# A nanobody at the surface of a DUF1883 protein

The target was a bacterial DUF1883 domain-containing protein, or possibly a single domain of it. The binding site centred on a loop rich in basic residues and tyrosines, bordered by side chains from nearby parts of the fold.

Target sequence: MNHLNNEFDADAGDVAEVTLDRAANVLLMDSSNYDNYKQGRKYRYYGGYATKSPVRLAVPKHGHWHVVVDLGGGPGQVRASTRLLSGASV

Starting nanobody (VHH): EVKLVESGGGLVQPGGSLRLSCAASGFTFSSYDMGWYRQTPGKQRDLVADIMPNGTKYYGDSVKGRFTISRDNTKNTVYLQMNSLKPEDTAVYYCAAEYGYAPDEDYWGQGTQVTVSS

Backbone model:
């Protein structure tokens, strides 16, 4: 499935802020679930279909995370950017 | 209160068919991944089938081609059509509702027994 992938290391309480130019699925998942996503296997995720921008997804625990943006196999393109907001600035 | 109520289990001969139903209430059904798992004594629950809100389906390898999952969001119900049943399909079958990355917050039904025996 065509998708955008932004990956980063983060801690619990960090927030992935995703800016979209159109409605899209915005999904937060760890690396093992991203592998499942890419392989067409069952995966666990947080988030879902988003109609408003920005989208904010809380990181549930320390780890390497992926923000995936897709159109559910639908036609067209989406542009997205992700920034990580730290729960503990500085 | 969240409720998941399974029905349709029973005793069937090898080669037979059963249709399981899971009626759901107390949450926004159309937003959850719905699934069927099975468990035999002394083993972990195994994924049988899963259906996402967008209609995407996943099956365990041992049931692919024999079982079909479906959902009806207007009736808040998920189904499992089980064809060509084998003795190794004997288990307690559980309905599950999954959302997010918190497996300990999944919702589970009480289970329905399926027994495949001559």
């Amino acid at each position: 499935m065509n998708h955008l992938n932004n990956e980063f290391d983060a801690d619990a309480g960090d927030v992935a802020e995703v800016t979209l130019d159109r409605a899209a699925n915005v999904l937060l998942m760890d690396s093992s679930n991203y592998d499942n996503y890419k392989q067409g296997r069952k995966y666990r995720y947080y988030g879902g279909y988003a109609t408003k921008s920005p989208v904010r997804l809380a990181v549930p625990k320390h780890g390497h995370w992926h923000v995936v943006v897709d159109l559910g196999g639908g036609p067209g393109q989406v542009r997205a950017s992700t920034r990580l907001l730290s729960g503990a600035s500085v | 209160e969240v409720k998941l109520v399974e029905s349709g289990g029973g005793l069937v001969q090898p080669g037979g068919s059963l249709r399981l139903s899971c009626a759901a209430s107390g949450f926004t059904f159309s937003s959850y991944d719905m699934g069927w798992y099975r468990q035999t004594p002394g083993k972990q629950r195994d994924l049988v089938a899963d259906i996402m809100p967008n209609g995407t389906k996943y099956y365990g390898d041992s049931v692919k081609g024999r079982f079909t999952i479906s959902r009806d969001n207007t009736k808040n119900t998920v189904y499992l059509q089980m064809n060509s049943l084998k003795p190794e399909d004997t288990a307690v079958y559980y309905c599950a509702a999954e959302y997010g990355y918190a497996p300990d917050e999944d919702y589970w039904g009480q289970g329905t027994q399926v027994t495949v025996s001559s």

Residues are numbered sequentially along each chain, without an antibody numbering scheme. All structures and binding effects here were predicted by computation, and experiments might show something different.

In the starting complex, the binder's framework residues Y37 and L47 joined CDR2 around target K42. CDR2 also reached target Y43 and Y45, CDR1 hydrogen-bonded to Y45, and CDR3 ran along R44 and Y45 toward target D30, N33 and W65.

## Around target K42, R44 and Y45

The first mutant, D106Y, replaced a CDR3 aspartate that formed a salt bridge with target R44. Predicted binding was reduced relative to the start, which remained the running best. The mutant could not be placed reliably on the target, but a likely cost was the loss of a negative charge beside the arginine.

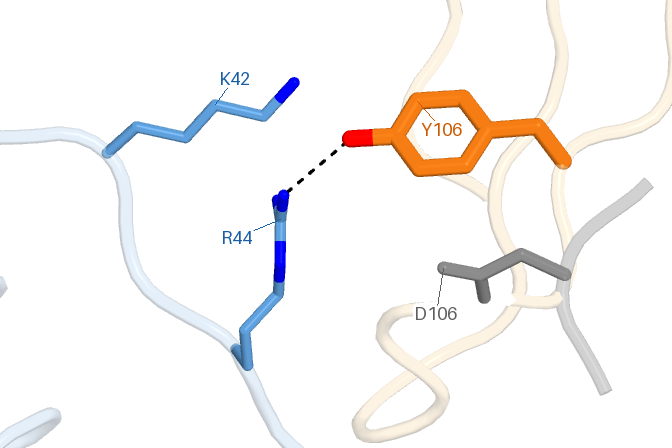
D106Y near target K42 and R44, with the old side chain in gray, the new one in orange and target residues in blue. Throughout, dashed lines are the polar contacts of just the one model drawn; some don't hold up in repeat predictions, and the text doesn't count them.

P53S+G100F altered two binder loops. P53 in CDR2 had only grazed target Y45, while G100 in CDR3 had used its backbone to hydrogen-bond with target R44 and the backbone of Y45. The pair was predicted to destabilize the complex and was dropped. No dependable structure emerged. A phenyl ring may have crowded the backbone pairing, or serine may have loosened CDR2, but the effects could not be separated.

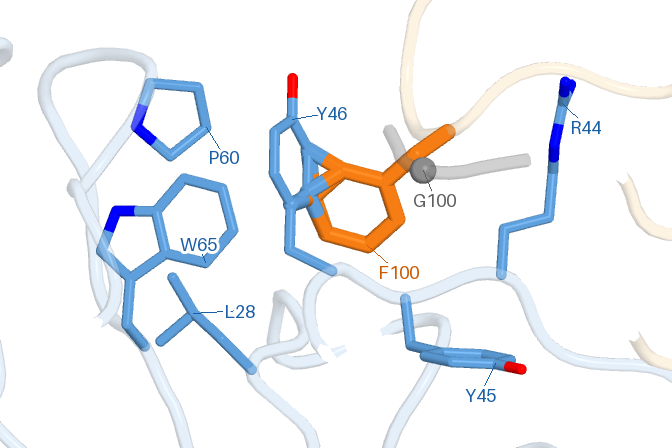
The G100F mutation with target L28, R44, Y45, Y46, P60 and W65.

D50E lengthened a CDR2 acid that rested against target K42. This mutant was expected to be a weaker binder, so D50 stayed. Its binding geometry was uncertain. Because glutamate keeps the charge and adds only a methylene group, the result suggested that fit around the lysine mattered as well as charge.

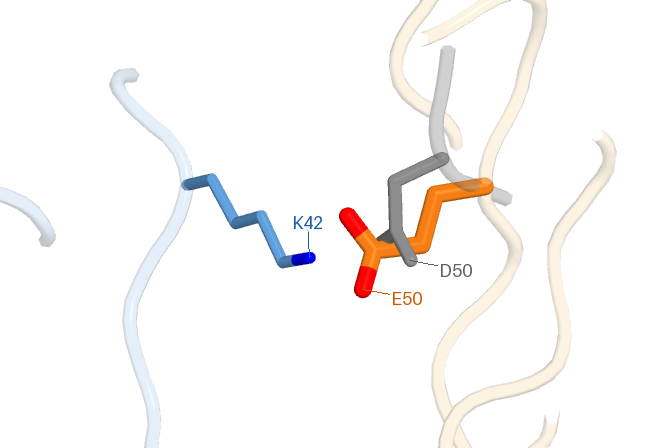
D50E beside target K42.

## Binder positions 58 and 102

In Y58F+A102D, the CDR2 tyrosine that lay against target G40, R41 and K42 lost its hydroxyl, and a CDR3 alanine at the fringe of target R44 became an aspartate. Predicted affinity increased, and this mutant became the running best. F58 kept the tyrosine's contacts and also reached target Y43, whereas D102 still only brushed R44. Losing the hydroxyl may have let the ring settle more fully against the loop, although this comparison alone could not assign the credit.

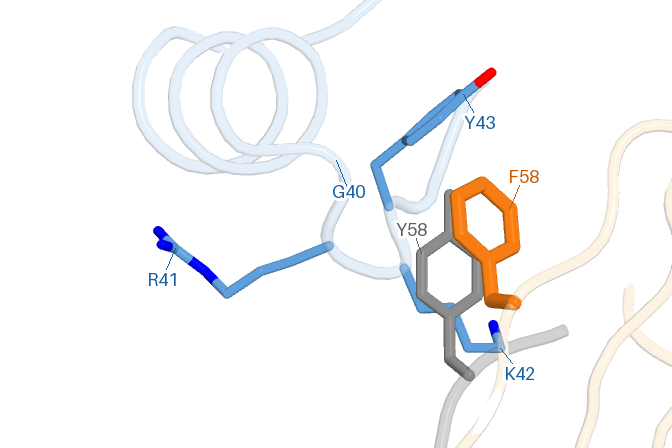
The Y58F mutation with target G40, R41, K42 and Y43.

F58D then exchanged that ring, which spanned target G40 through Y43, for a short acid. The mutant was predicted to bind worse than the running best, and its position on the target was unresolved. An acid might seem a natural partner for R41 and K42, but arginine and lysine also have long hydrocarbon stems. Covering those stems and the adjacent backbone was probably worth more here than adding a charge.

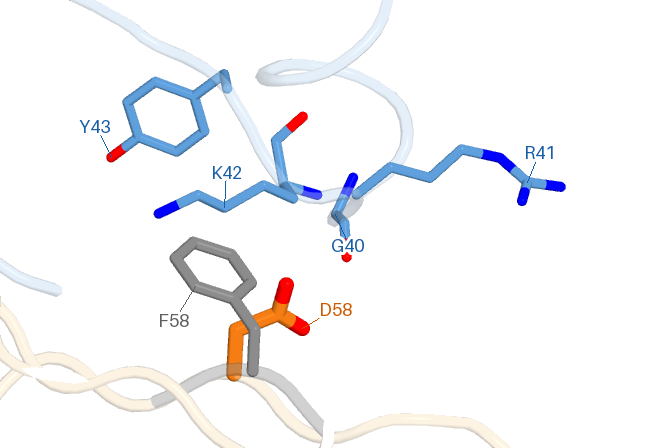
F58D alongside target G40, R41, K42 and Y43.

F58T put a small, neutral, branched residue in place of the same ring on the same stretch of target. Predicted affinity decreased, and F58 was retained. The model gave no trustworthy arrangement to inspect. Since both an acid and a neutral residue fell short, the simplest inference was that the position needed a broad aromatic surface.

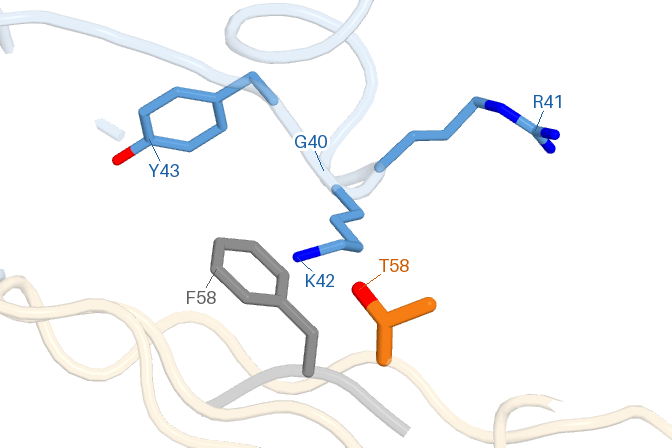
F58T shown with target G40, R41, K42 and Y43.

D102A restored alanine where the binder's aspartate had made only glancing contact with target R44. Predicted binding was essentially unchanged, and the running best kept D102. Alanine was just as peripheral, though the backbone of binder Y101 gained a hydrogen bond to target Y46. This mutant differed from the start only by Y58F, so that mutation appeared to account for the earlier gain.

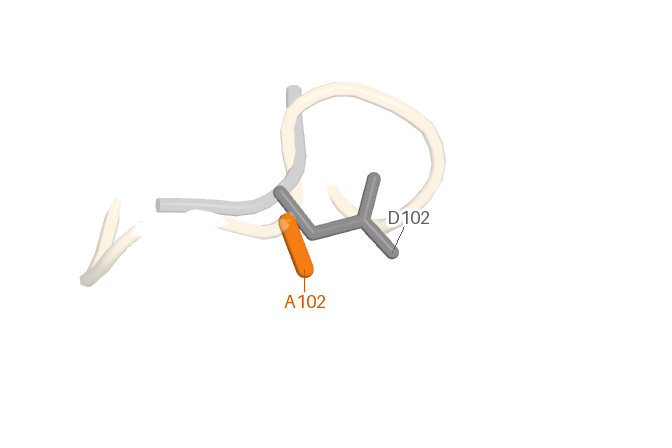
D102A, with no target residue close enough to be drawn.

## The target's tyrosines and the patch by W65

M52E introduced a charge in place of a CDR2 methionine that nestled against target Y43 and Y45. It was predicted to destabilize the complex greatly and was not kept. With no reliable structure, the cause could only be inferred: a carboxylate is costly to remove from water, and the faces of tyrosine rings offer it little in return.

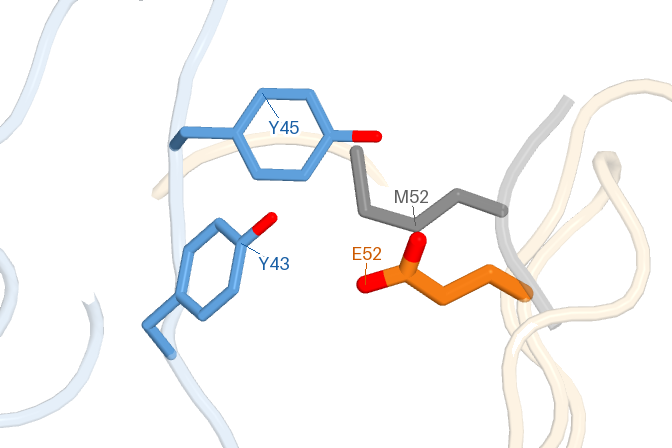
M52E next to target Y43 and Y45.

Y101M replaced a CDR3 tyrosine that, in the running best, contacted target M29, D30, R44, Y45, Y46 and W65 and hydrogen-bonded to the D30 backbone. Predicted binding was greatly improved, making this the new running best. Methionine gave up the bond to D30 and the contact with Y45, but kept the other packing and made a backbone hydrogen bond to Y46. Binder E98 also came to rest against target R44. A flexible, nonpolar chain probably fitted the patch by M29 and W65 more comfortably than a rigid ring did.

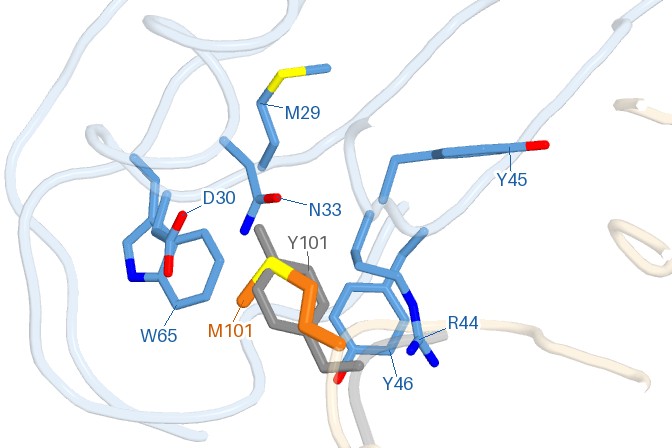
Y101M among target M29, D30, N33, R44, Y45, Y46 and W65.

M52W+M101Q changed two binder methionines, the first lying on target Y43 and Y45 and the second on M29, D30, R44, Y46 and W65. The mutant was expected to be a much weaker binder, and neither mutation was carried forward. W52 touched the same tyrosines. Q101 hydrogen-bonded to target D30 and N33 but no longer packed against M29 or W65. Elsewhere, binder F58 lost target G40, and binder Y99 lost its packing on target Y46 and its hydrogen bond to the G47 backbone. The new polar bonds may have been poor compensation for nonpolar packing, though the bulk of tryptophan could also have been responsible.

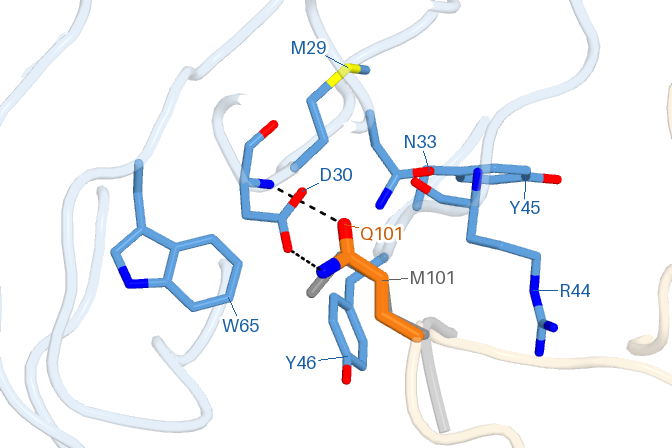
The M101Q mutation with target M29, D30, N33, R44, Y45, Y46 and W65.

## CDR3 and CDR2 along target R44 and Y45

D106Y was tried again, now in the running best carrying F58, M101 and D102, where the aspartate still formed its salt bridge with target R44. Predicted affinity decreased, so D106 stayed. The tyrosine hydrogen-bonded to R44, and binder M101 picked up contact with target Y45. However, binder F58 lost target G40, and the hydrogen bonds from binder Y99 to target G47 and from M101 to target Y46 disappeared. A neutral hydrogen bond seemed an inadequate substitute for the charge pair, consistent with the earlier D106Y result.

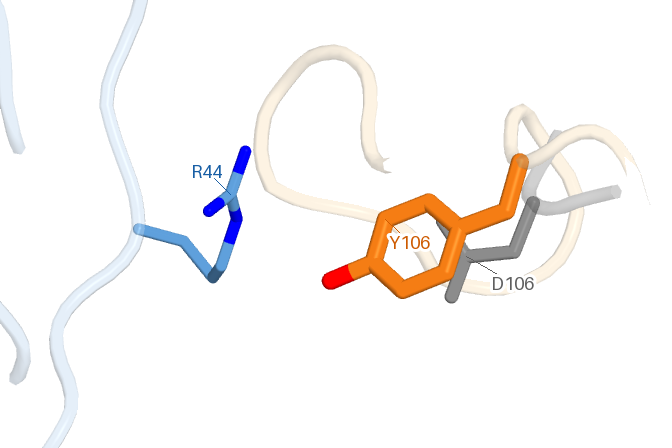
D106Y beside target R44.

G100V added a branched side chain at the CDR3 glycine whose backbone bonded to target R44 and Y45. This mutant was predicted to bind far worse than the running best, and no clear binding mode was found. Glycine can approach another chain closely and adopt backbone angles that are difficult for other residues, and valine may have interfered with either ability.

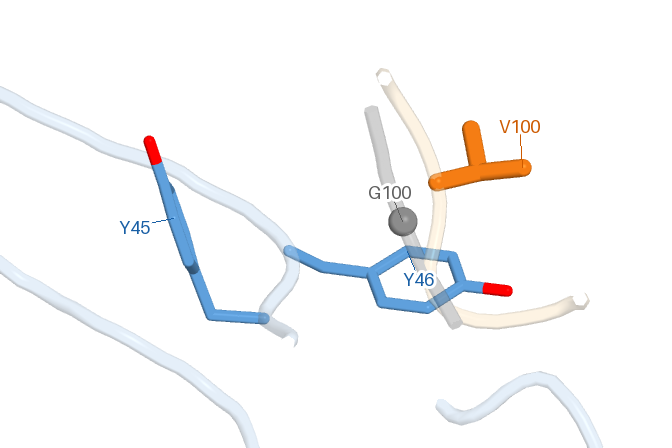
G100V near target Y45 and Y46.

P53L placed a larger nonpolar residue at the CDR2 proline that skimmed target Y45. Predicted binding was reduced, and proline was retained. Leucine made no closer contact with Y45. Meanwhile, binder L47 lost its contact with target K42, F58 lost target G40, and E98 lost a salt bridge with target R44. These scattered losses suggested that proline helped by holding CDR2 in shape.

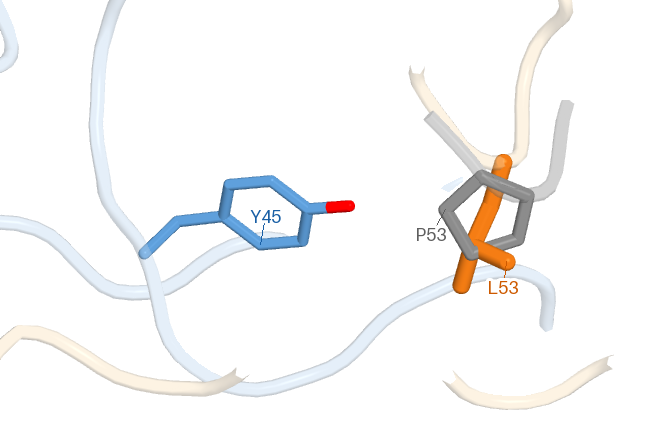
P53L next to target Y45.

G100L put leucine, which branches farther from the backbone than valine, at the binder glycine paired with target R44 and Y45. Predicted affinity decreased sharply, leaving the running best as it was. The model could not settle on a placement. Together with G100V, and consistent with the double mutant containing G100F, this pointed to a position with little tolerance for side-chain bulk.

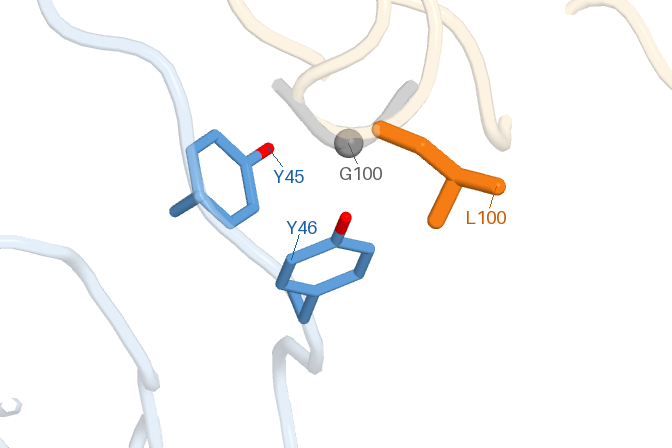
G100L shown with target Y45 and Y46.

## The side chains of target Y43 and Y45

M52Q exchanged the binder methionine lying against target Y43 and Y45 for a neutral amide of similar length. The mutation was predicted to stabilize the complex and was carried into the running best. Glutamine preserved the packing on both rings and added a hydrogen bond to Y43. Glutamate has nearly the same shape yet had fared far worse, albeit in an earlier background, so the site appeared to welcome polarity without negative charge.

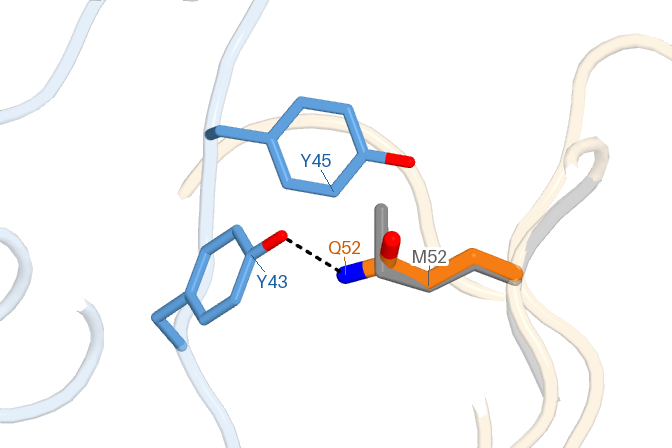
M52Q alongside target Y43 and Y45.

D33S shortened and neutralized a CDR1 aspartate that both hydrogen-bonded to target Y45 and pressed against it. The mutant was predicted to bind worse, and D33 was kept. Serine scarcely reached Y45, and binder E98 stopped packing against target R44, although binder Q52 gained a hydrogen bond to the target Y43 backbone. Serine was probably too short to take over as a partner for the tyrosine.

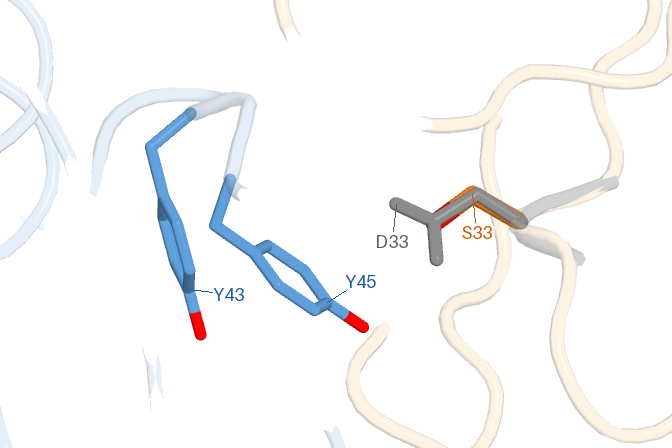
D33S near target Y43 and Y45.

## The interface as a whole

The best design overall carried M52Q+Y58F+Y101M+A102D. It was expected to be a much stronger binder than the start, and its interface was modelled with confidence.

Final sequence: EVKLVESGGGLVQPGGSLRLSCAASGFTFSSYDMGWYRQTPGKQRDLVADIQPNGTKFYGDSVKGRFTISRDNTKNTVYLQMNSLKPEDTAVYYCAAEYGMDPDEDYWGQGTQVTVSS

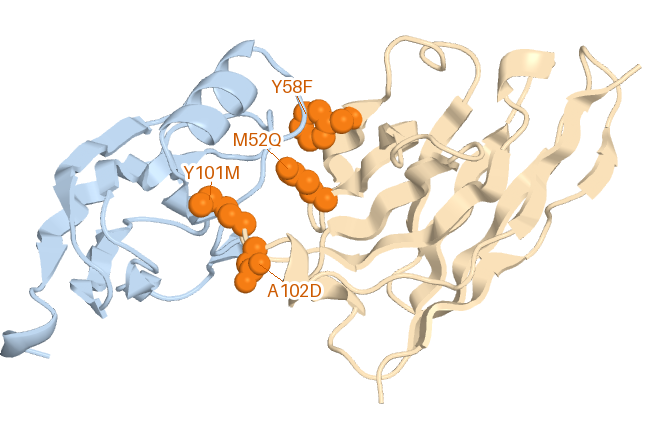
The whole final complex, with the target in pale blue, the binder in pale orange and the side chains changed by M52Q+Y58F+Y101M+A102D as orange spheres.

The predictions favored a binder that met the target's basic residues with well-placed acids. In the final model, binder D50 and E98 formed salt bridges with target K42, flanked by framework Y37 and L47, while binder D106 paired with target R44. Extra negative charge was no general benefit: it made little difference at binder position 102, reduced predicted binding at 58 and reduced it greatly at 52.

Elsewhere, the preferred binder side chains matched the local surface. These were phenylalanine at 58 across target G40 to Y43, a flexible nonpolar methionine at 101 against target M29 and W65, a neutral glutamine at 52 for target Y43 and Y45, and aspartate at 33 to reach Y45. Binder Y99 added contacts with target Y46 and G47, but was never varied.

The predictions also favored keeping binder G100 for its backbone pairing with the target loop, and P53 probably for the shape of CDR2. They argued against bulk at 100, small residues at 58, a longer acid at 50, and giving up the salt bridge at 106 for a neutral hydrogen bond.